# Reading a nanobody interface with a GIY-YIG nuclease family protein

The target is a GIY-YIG nuclease family protein from Chloroflexota, possibly one domain of it: MSAYCYIVECIDGSFYTGWTTDPQRRLKQHNAGSGARYTRARCPVQLVYVEVQPNRSMAMKREKTIKKLSHAQKQALADEKKISDGGDVSESIS

The starting binder is a 122-residue nanobody: QVQLVESGGGSVQAGGSLRLSCAASGSSISTYVVGWYRQAPGKQRELVAAIASDGRIYYADFVKGRFTISRDNAKNTVYLQMNSLKPEDTAVYYCKARLETGGDFEVAPRYWGQGTQVTVSS

A model of the two together, with the target as the first chain:
């Protein structure tokens, strides 16, 4: 079963990093108030970044690395996916 | 795909008021979290206020009750009423829309407007 690292953006613009085996279920838990204390106070949250990891152990190590990133660095991870989705437009903008 | 157009910016004297509009087209933003951000010269872009589909609202501490965010889903528009404006509120104001939770799992698309200039003179 795949493991995932993810970033959610909270309503106040802050980021929360986690890992899970089911990102959809975890996101619902966060927004239902049963995910984490940090996100419960800052709902609704949105999923802005997901990456697959080979197993839970690697996901936990990667989660710790992502948590240490600055807000700008986490934003850059999330924006890489957005830039890919809007390829033509991002070329004209950058 | 959602396109956002901000309007309502301009020049005003300190103590004055402006109402910013963020009009969306392409898709309904009724299930999005919509936020207003601002960026002053030489500063990082910062969140001013955000509103969720269920009416939950966030205001940055510097707002101090001077601004009110609201949503009109029938017009597909989000507003920022700015009262008691100060020179330090001078910035380009941007609207951002992000999908709210409750949909299928995916990395949520995010959309930015081009911004509207607000200038507050003393």
């Amino acid at each position: 079963m795949s493991a995932y690292c993810y970033i959610v953006e909270c309503i106040d613009g802050s980021f929360y990093t986690g890992w899970t085996t089911d990102p959809q279920r975890r996101l619902k838990q966060h927004n239902a108030g049963s995910g984490a204390r940090y996100t419960r106070a800052r709902c609704p949250v949105q999923l802005v970044y997901v990456e697959v990891q080979p197993n839970r152990s690697m996901a936990m190590k990667r989660e710790k690395t992502i948590k240490k990133l600055s807000h700008a660095q986490k934003q850059a991870l999330a924006d890489e996916k957005k830039i890919s989705d809007g390829g033509d437009v991002s070329e004209s903008i950058s | 795909q959602v396109q956002l157009v901000e309007s309502g910016g301009g020049s005003v004297q300190a103590g004055g008021s402006l109402r910013l509009s963020c009009a969306a087209s392409g898709s309904s933003i009724s299930t999005y979290v919509v936020g207003w951000y601002r960026q002053a010269p030489g500063k990082q872009r910062e969140l001013v206020a955000a509103i969720a589909s269920d009416g939950r609202i966030y205001y940055a501490d510097f707002v101090k009750g001077r601004f009110t965010i609201s949503r009109d889903n029938a017009k597909n528009t989000v507003y920022l009423q700015m009262n008691s404006l100060k020179p330090e509120d001078t910035a380009v104001y941007y609207c951002k829309a992000r999908l709210e939770t409750g949909g299928d799992f995916e990395v949520a698309p995010r959309y930015w407007g081009q911004g509207t200039q607000v200038t507050v003179s003393s």

The target site considered here includes strand residues Y4, E9 and Q46 to V50, loop residues I11, D12, C43 and P44, and helical residues P23, Q24, L27 and D79. Numbering runs sequentially along each chain, without an antibody scheme.

All structures and outcomes come from computation, not from experiment. Each trial edits the parent sequence, meaning the best design so far, and is compared with it.

## The binder's CDR2 and CDR3 loops

Trial 1. Could A50Q and R56G in CDR2, with F105S in CDR3, cost the binder some of its predicted grip?

Result: Yes, the modelled grip loosens. Neither the starting design nor this variant docks reliably, so contacts cannot explain the loss.

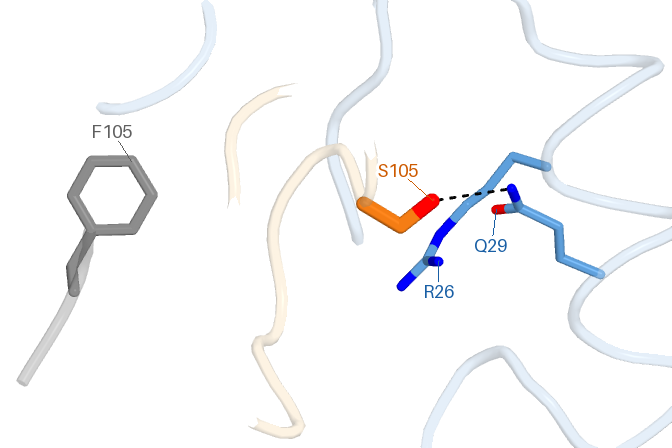
F105S near target R26 and Q29, with the old binder laid onto the new pose, the old side chain gray, the new one orange and target residues blue. Dashes in these pictures mark polar contacts in a single prediction; the text goes by what most predictions agree on, which may be fewer bonds.

Trial 2. Is the R98H variant expected to hold onto the target as well as before?

Result: No, it is predicted to hold on less well. Histidine makes this CDR3 side chain shorter and mostly neutral, but neither pose is certain enough to identify a partner.

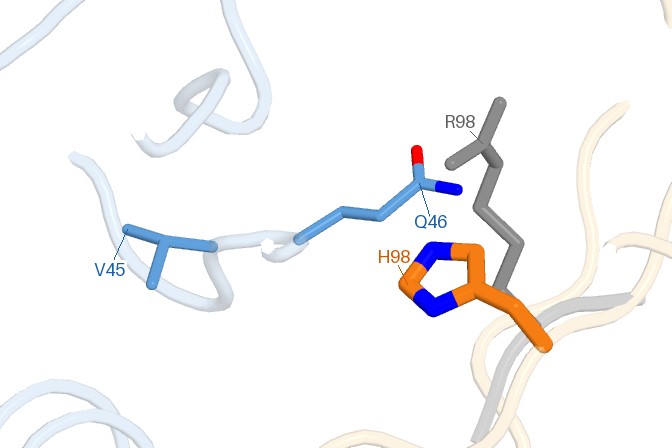
R98H near target V45 and Q46, with the old binder laid onto the new pose.

Trial 3. How do the CDR3 edits T101E, F105K and V107F change predicted affinity?

Result: They probably lower it. The loop gains charges and its aromatic ring changes position, while its placement on the target remains unclear.

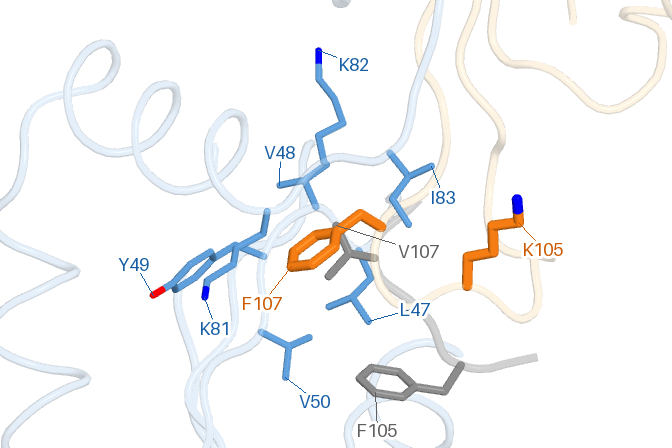
V107F and F105K with target L47 to V50 and K81 to I83.

Trial 4. Is predicted binding preserved, improved or reduced following A108M and Y111F in CDR3?

Result: Roughly preserved. A longer side chain at 108 and the loss of a hydroxyl at 111 leave the docking unresolved. The starting design remains the parent sequence.

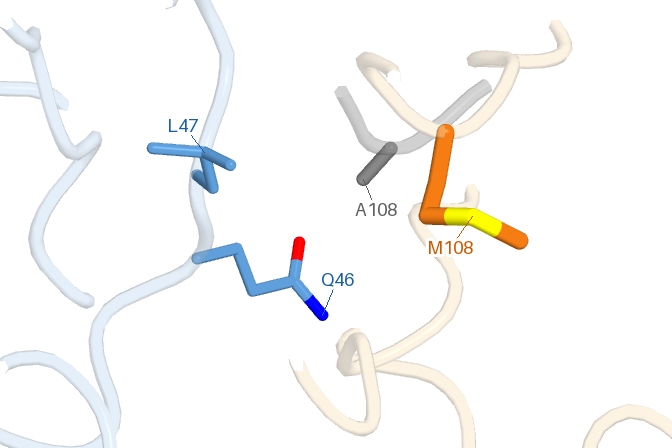
A108M beside target Q46 and L47.

## The binder's loops and the target's strands

Trial 5. Could V33T in CDR1, with E106R and A108I in CDR3, weaken the modelled grip?

Result: No, the predicted grip tightens, and a credible pose emerges. Binder T33 hydrogen-bonds to target Q46, binder R106 does so to target Y4, and binder I108 rests against target L47 to V50. A branched hydrocarbon plausibly suits that largely hydrophobic stretch, though no edit is tested alone. All three enter the parent sequence.

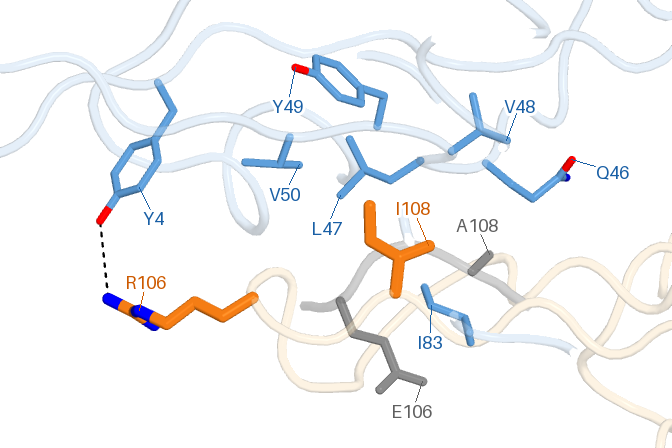
A108I and E106R with target Y4, Q46 to V50 and I83.

Trial 6. Does a variant with T33A, I57R and R98S still hold on as well in the model?

Result: No, its predicted hold is far weaker, and the pose becomes uncertain. In the parent sequence, T33 bonds to target Q46, while I57 in CDR2 only grazes target I11. Binder R98 forms a salt bridge with target E9, lies against E9 and Q46, and hydrogen-bonds to the C10 backbone. Losing these polar links is a likely cause.

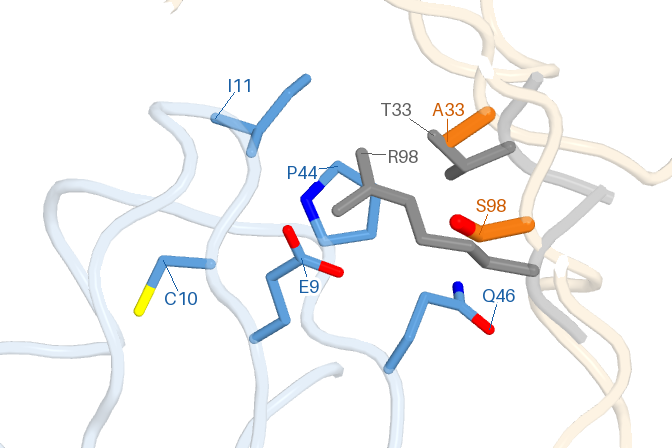
R98S and T33A with target E9 to I11, P44 and Q46.

Trial 7. How do R56L, F105W and R110S change computed affinity?

Result: They probably lower it sharply, and no dependable pose remains. Beforehand, binder R56 hydrogen-bonds to the target backbone at C43, and binder R110 to the backbone at A78 and D79. Binder F105 nestles among target Y4, P23, Q24 and V50. The missing arginines, the bulkier ring or both could be responsible.

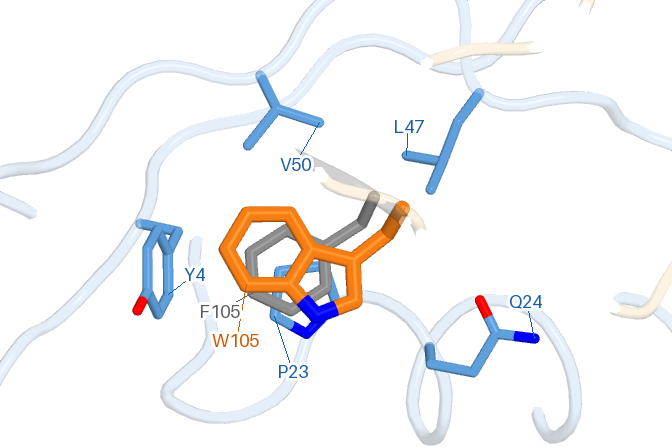
F105W with target Y4, P23, Q24, L47 and V50.

Trial 8. Is modelled binding preserved, improved or reduced following R98I alone?

Result: Greatly reduced, with the docking again in doubt. Isoleucine can offer hydrophobic surface, but cannot replace arginine's salt bridge to target E9 or its hydrogen bond to the C10 backbone. This single edit suggests that position 98 needs reach and positive charge.

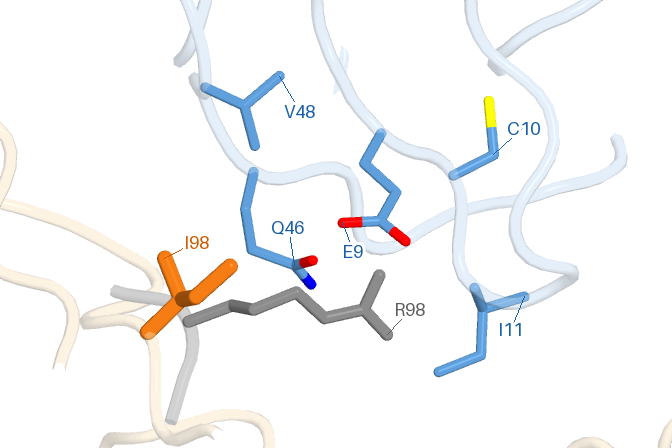
R98I with target E9 to I11, Q46 and V48.

Trial 9. Could I57V, R98L and F105N cost the binder some of its expected grip?

Result: Yes, the predicted grip loosens greatly, and the binder has no clear placement. Position 57 has little contact to lose. Leucine at 98 gives up the pairing with target E9, and asparagine at 105 removes the ring beside target Y4 and P23. Trial 8 suggests that losing R98 could be enough.

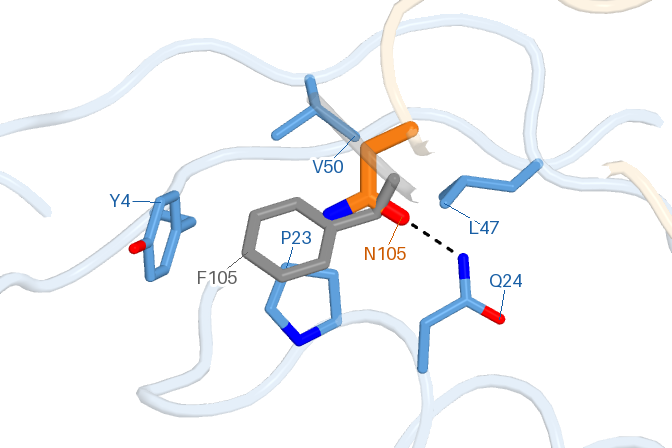
F105N with target Y4, P23, Q24, L47 and V50.

## CDR2 at the rim

Trial 10. Is the S53T variant predicted to hold on as well as the parent sequence?

Result: No, it holds on less well in the model, and the pose shifts. Neither serine nor threonine keeps a consistent contact with the target, so direct interactions do not explain the result.

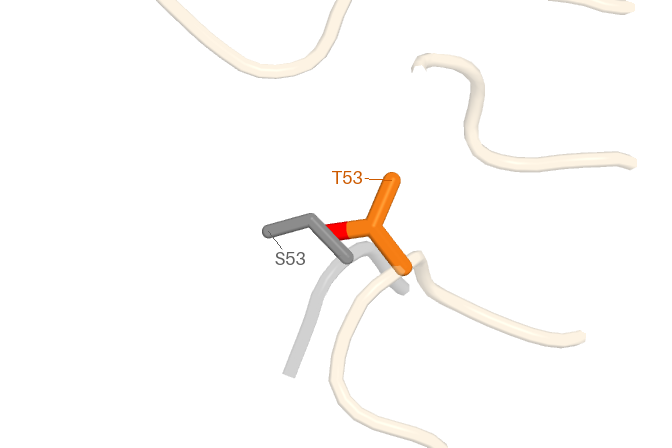
S53T, with no target residue close enough to be drawn.

## CDR3 and the surface around target L47

Trial 11. How do K96R, L99G and I108V change predicted affinity?

Result: They probably lower it. Position 96 keeps its salt bridge to target E9, and position 99 still skims target Q46. However, V108 only brushes target L47, where isoleucine covers L47 to V50.

As the pose shifts, binder Y37, E100 and F105 lose contacts with target E9, P44 and Y4, respectively. Reduced packing or glycine's flexibility may contribute. The parent sequence is still that of trial 5.

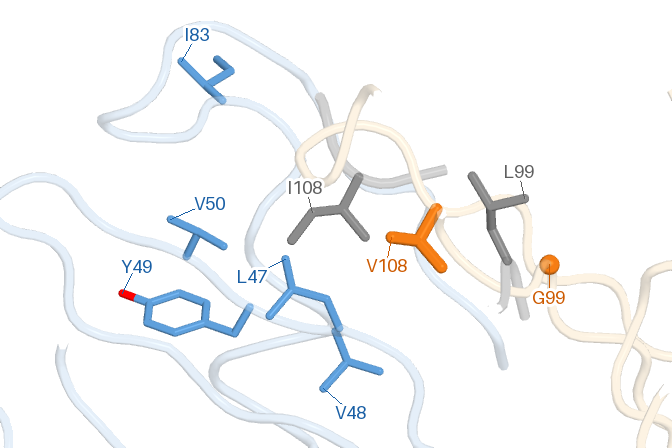
I108V and L99G with target L47 to V50 and I83.

Trial 12. Is computed binding preserved, improved or reduced following L99I, D104E and F105L?

Result: Improved, in a different pose. Binder L105 lies along target L47 to V50, whereas phenylalanine reaches Y4, P23, Q24 and V50. The light contact from position 104 moves from target Q24 to L47, and position 99 still grazes target Q46. Leucine may suit the hydrophobic strand, but the effects are not separated here. All three edits carry forward.

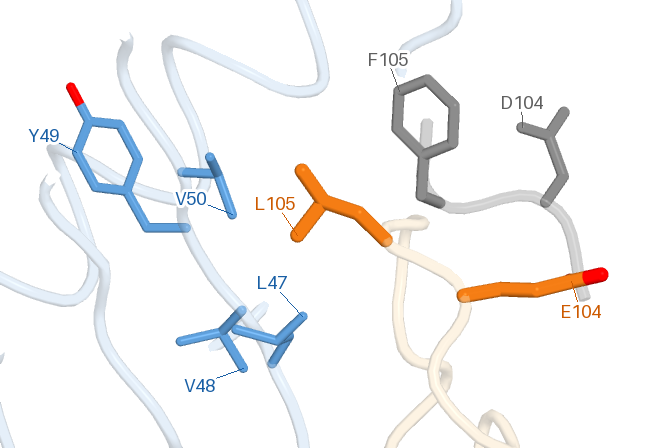
F105L and D104E with target L47 to V50, the old binder laid onto the new pose.

Trial 13. Could I99L, which restores leucine, loosen the modelled grip?

Result: No, the predicted grip tightens. A faint contact with target Q46 becomes a hydrogen bond from the L99 backbone, and binder R98 gains a bond to the backbone of target I11. Leucine branches farther from the main chain than isoleucine, which may let the loop settle more easily. L99 rejoins the parent sequence, suggesting that the previous gain comes from D104E, F105L or both.

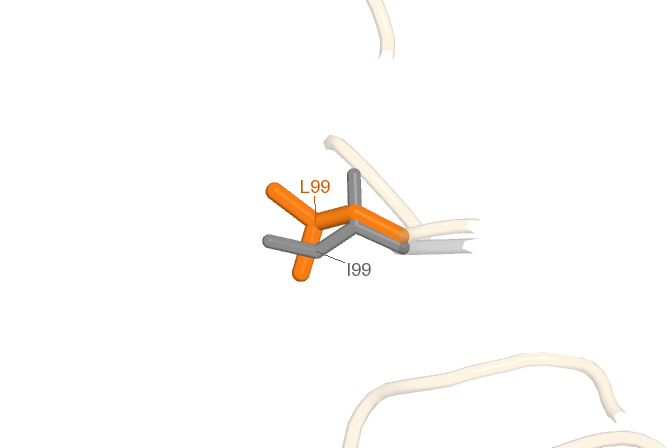
I99L, with no target residue near enough to be shown.

Trial 14. Does the variant with L105F and I108A still hold on as well in the prediction?

Result: Yes, and even better. The pose shifts, and binder F105 fits among target Y4, P23, Q24, L27, L47 and V50, with its backbone bonding to Q24. Binder I108, by now only skimming the target, gives way to an alanine whose backbone bonds to that of target L47.

Binder K96 gains a salt bridge to target E9, and binder R98 and E100 settle against target Q46, although CDR2 loses contacts with target I11, N31 and P44. The smaller residue may let the backbones approach while the ring spans a broader patch. Both edits are kept.

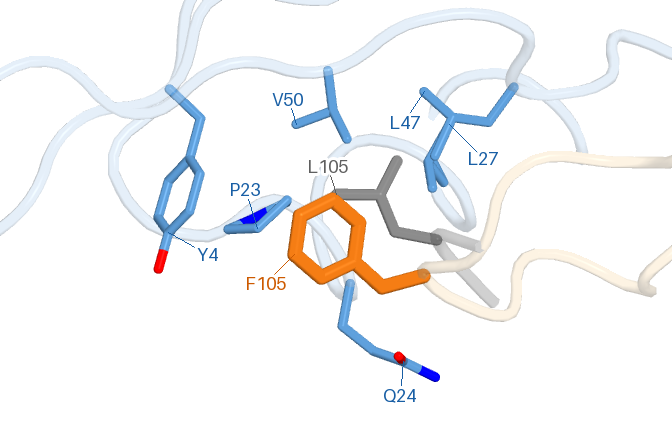
L105F with target Y4, P23, Q24, L27, L47 and V50, the old binder laid onto the new pose.

Trial 15. How do R98S, L99A and V107P change expected affinity?

Result: They probably lower it greatly. Serine at 98 loses the salt bridge to target E9, while position 99 stays marginal. Proline at 107 keeps valine's contact with target V48 but not with L47.

Backbone bonds from binder T101 to target Q46 and from binder F105 to target Q24 also vanish, and new contacts from binder T33 and R56 do not compensate. The lost charge is a likely cause, and proline may also distort the loop.

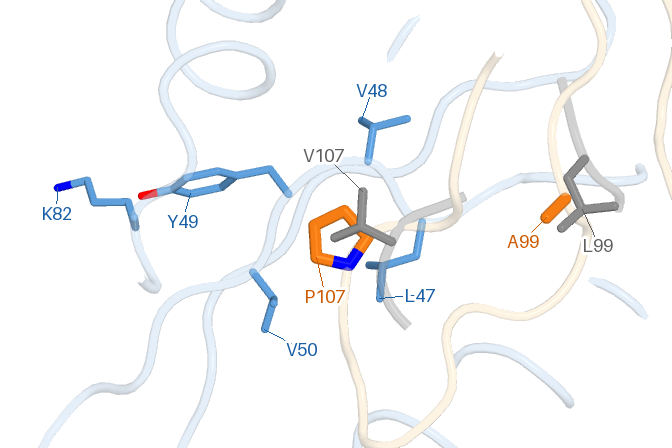
V107P and L99A with target L47 to V50 and K82.

Trial 16. Is predicted binding preserved, improved or reduced following E104Y and V107D?

Result: Greatly reduced. Binder Y104 lies along target L47 to V50, where glutamate only brushes Q24 and L27, but D107 gives up valine's contact with target L47 and V48. In the shifted pose, binder R56 and L99 gain contacts, while E100 and T101 lose theirs with target Q46 and F105 leaves target Y4. Aspartate probably suits the hydrophobic strand poorly, though tyrosine may also displace the loop.

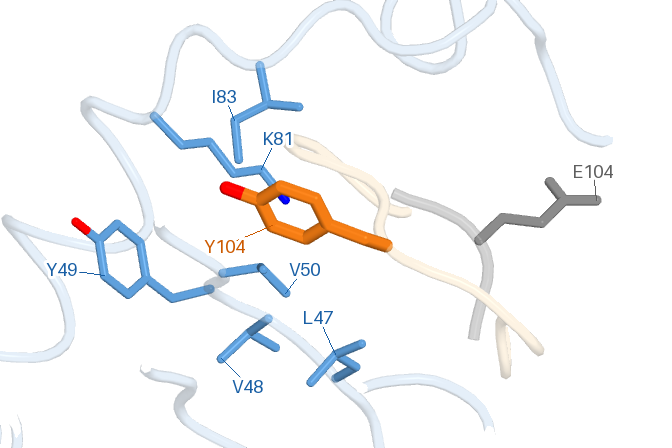
E104Y with target L47 to V50, K81 and I83, the old binder laid onto the new pose.

## The whole interface

The best design overall comes from trial 14: QVQLVESGGGSVQAGGSLRLSCAASGSSISTYTVGWYRQAPGKQRELVAAIASDGRIYYADFVKGRFTISRDNAKNTVYLQMNSLKPEDTAVYYCKARLETGGEFRVAPRYWGQGTQVTVSS

It has a confidently modelled interface and is predicted to bind far better than the start. Its net edits are V33T, D104E and E106R. None is a main contact in the final pose, so they may act indirectly.

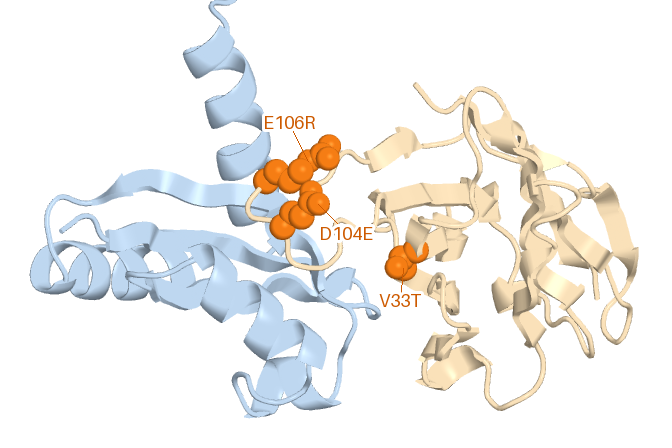
The final complex, with the target pale blue, the binder pale orange and side chains that differ from the start as orange spheres.

The predictions favor an interface carried by CDR3. Positive side chains meet the target's acids, with K96 and especially R98 at E9, and R110 at D79. For the hydrophobic surface, they favor phenylalanine at 105, although leucine works in another pose, and valine at 107. Leucine is preferred to isoleucine at 99. Backbone bonds from T101 and a small A108 secure the loop to target Q46 and L47. Binder L47, A52, R56 and Y58 add packing against the target's loops.

The models argue most directly against replacing R98 or putting threonine at 53. With less certainty, since these edits come in groups, they also discourage polar residues or tryptophan at 105, and aspartate or proline at 107.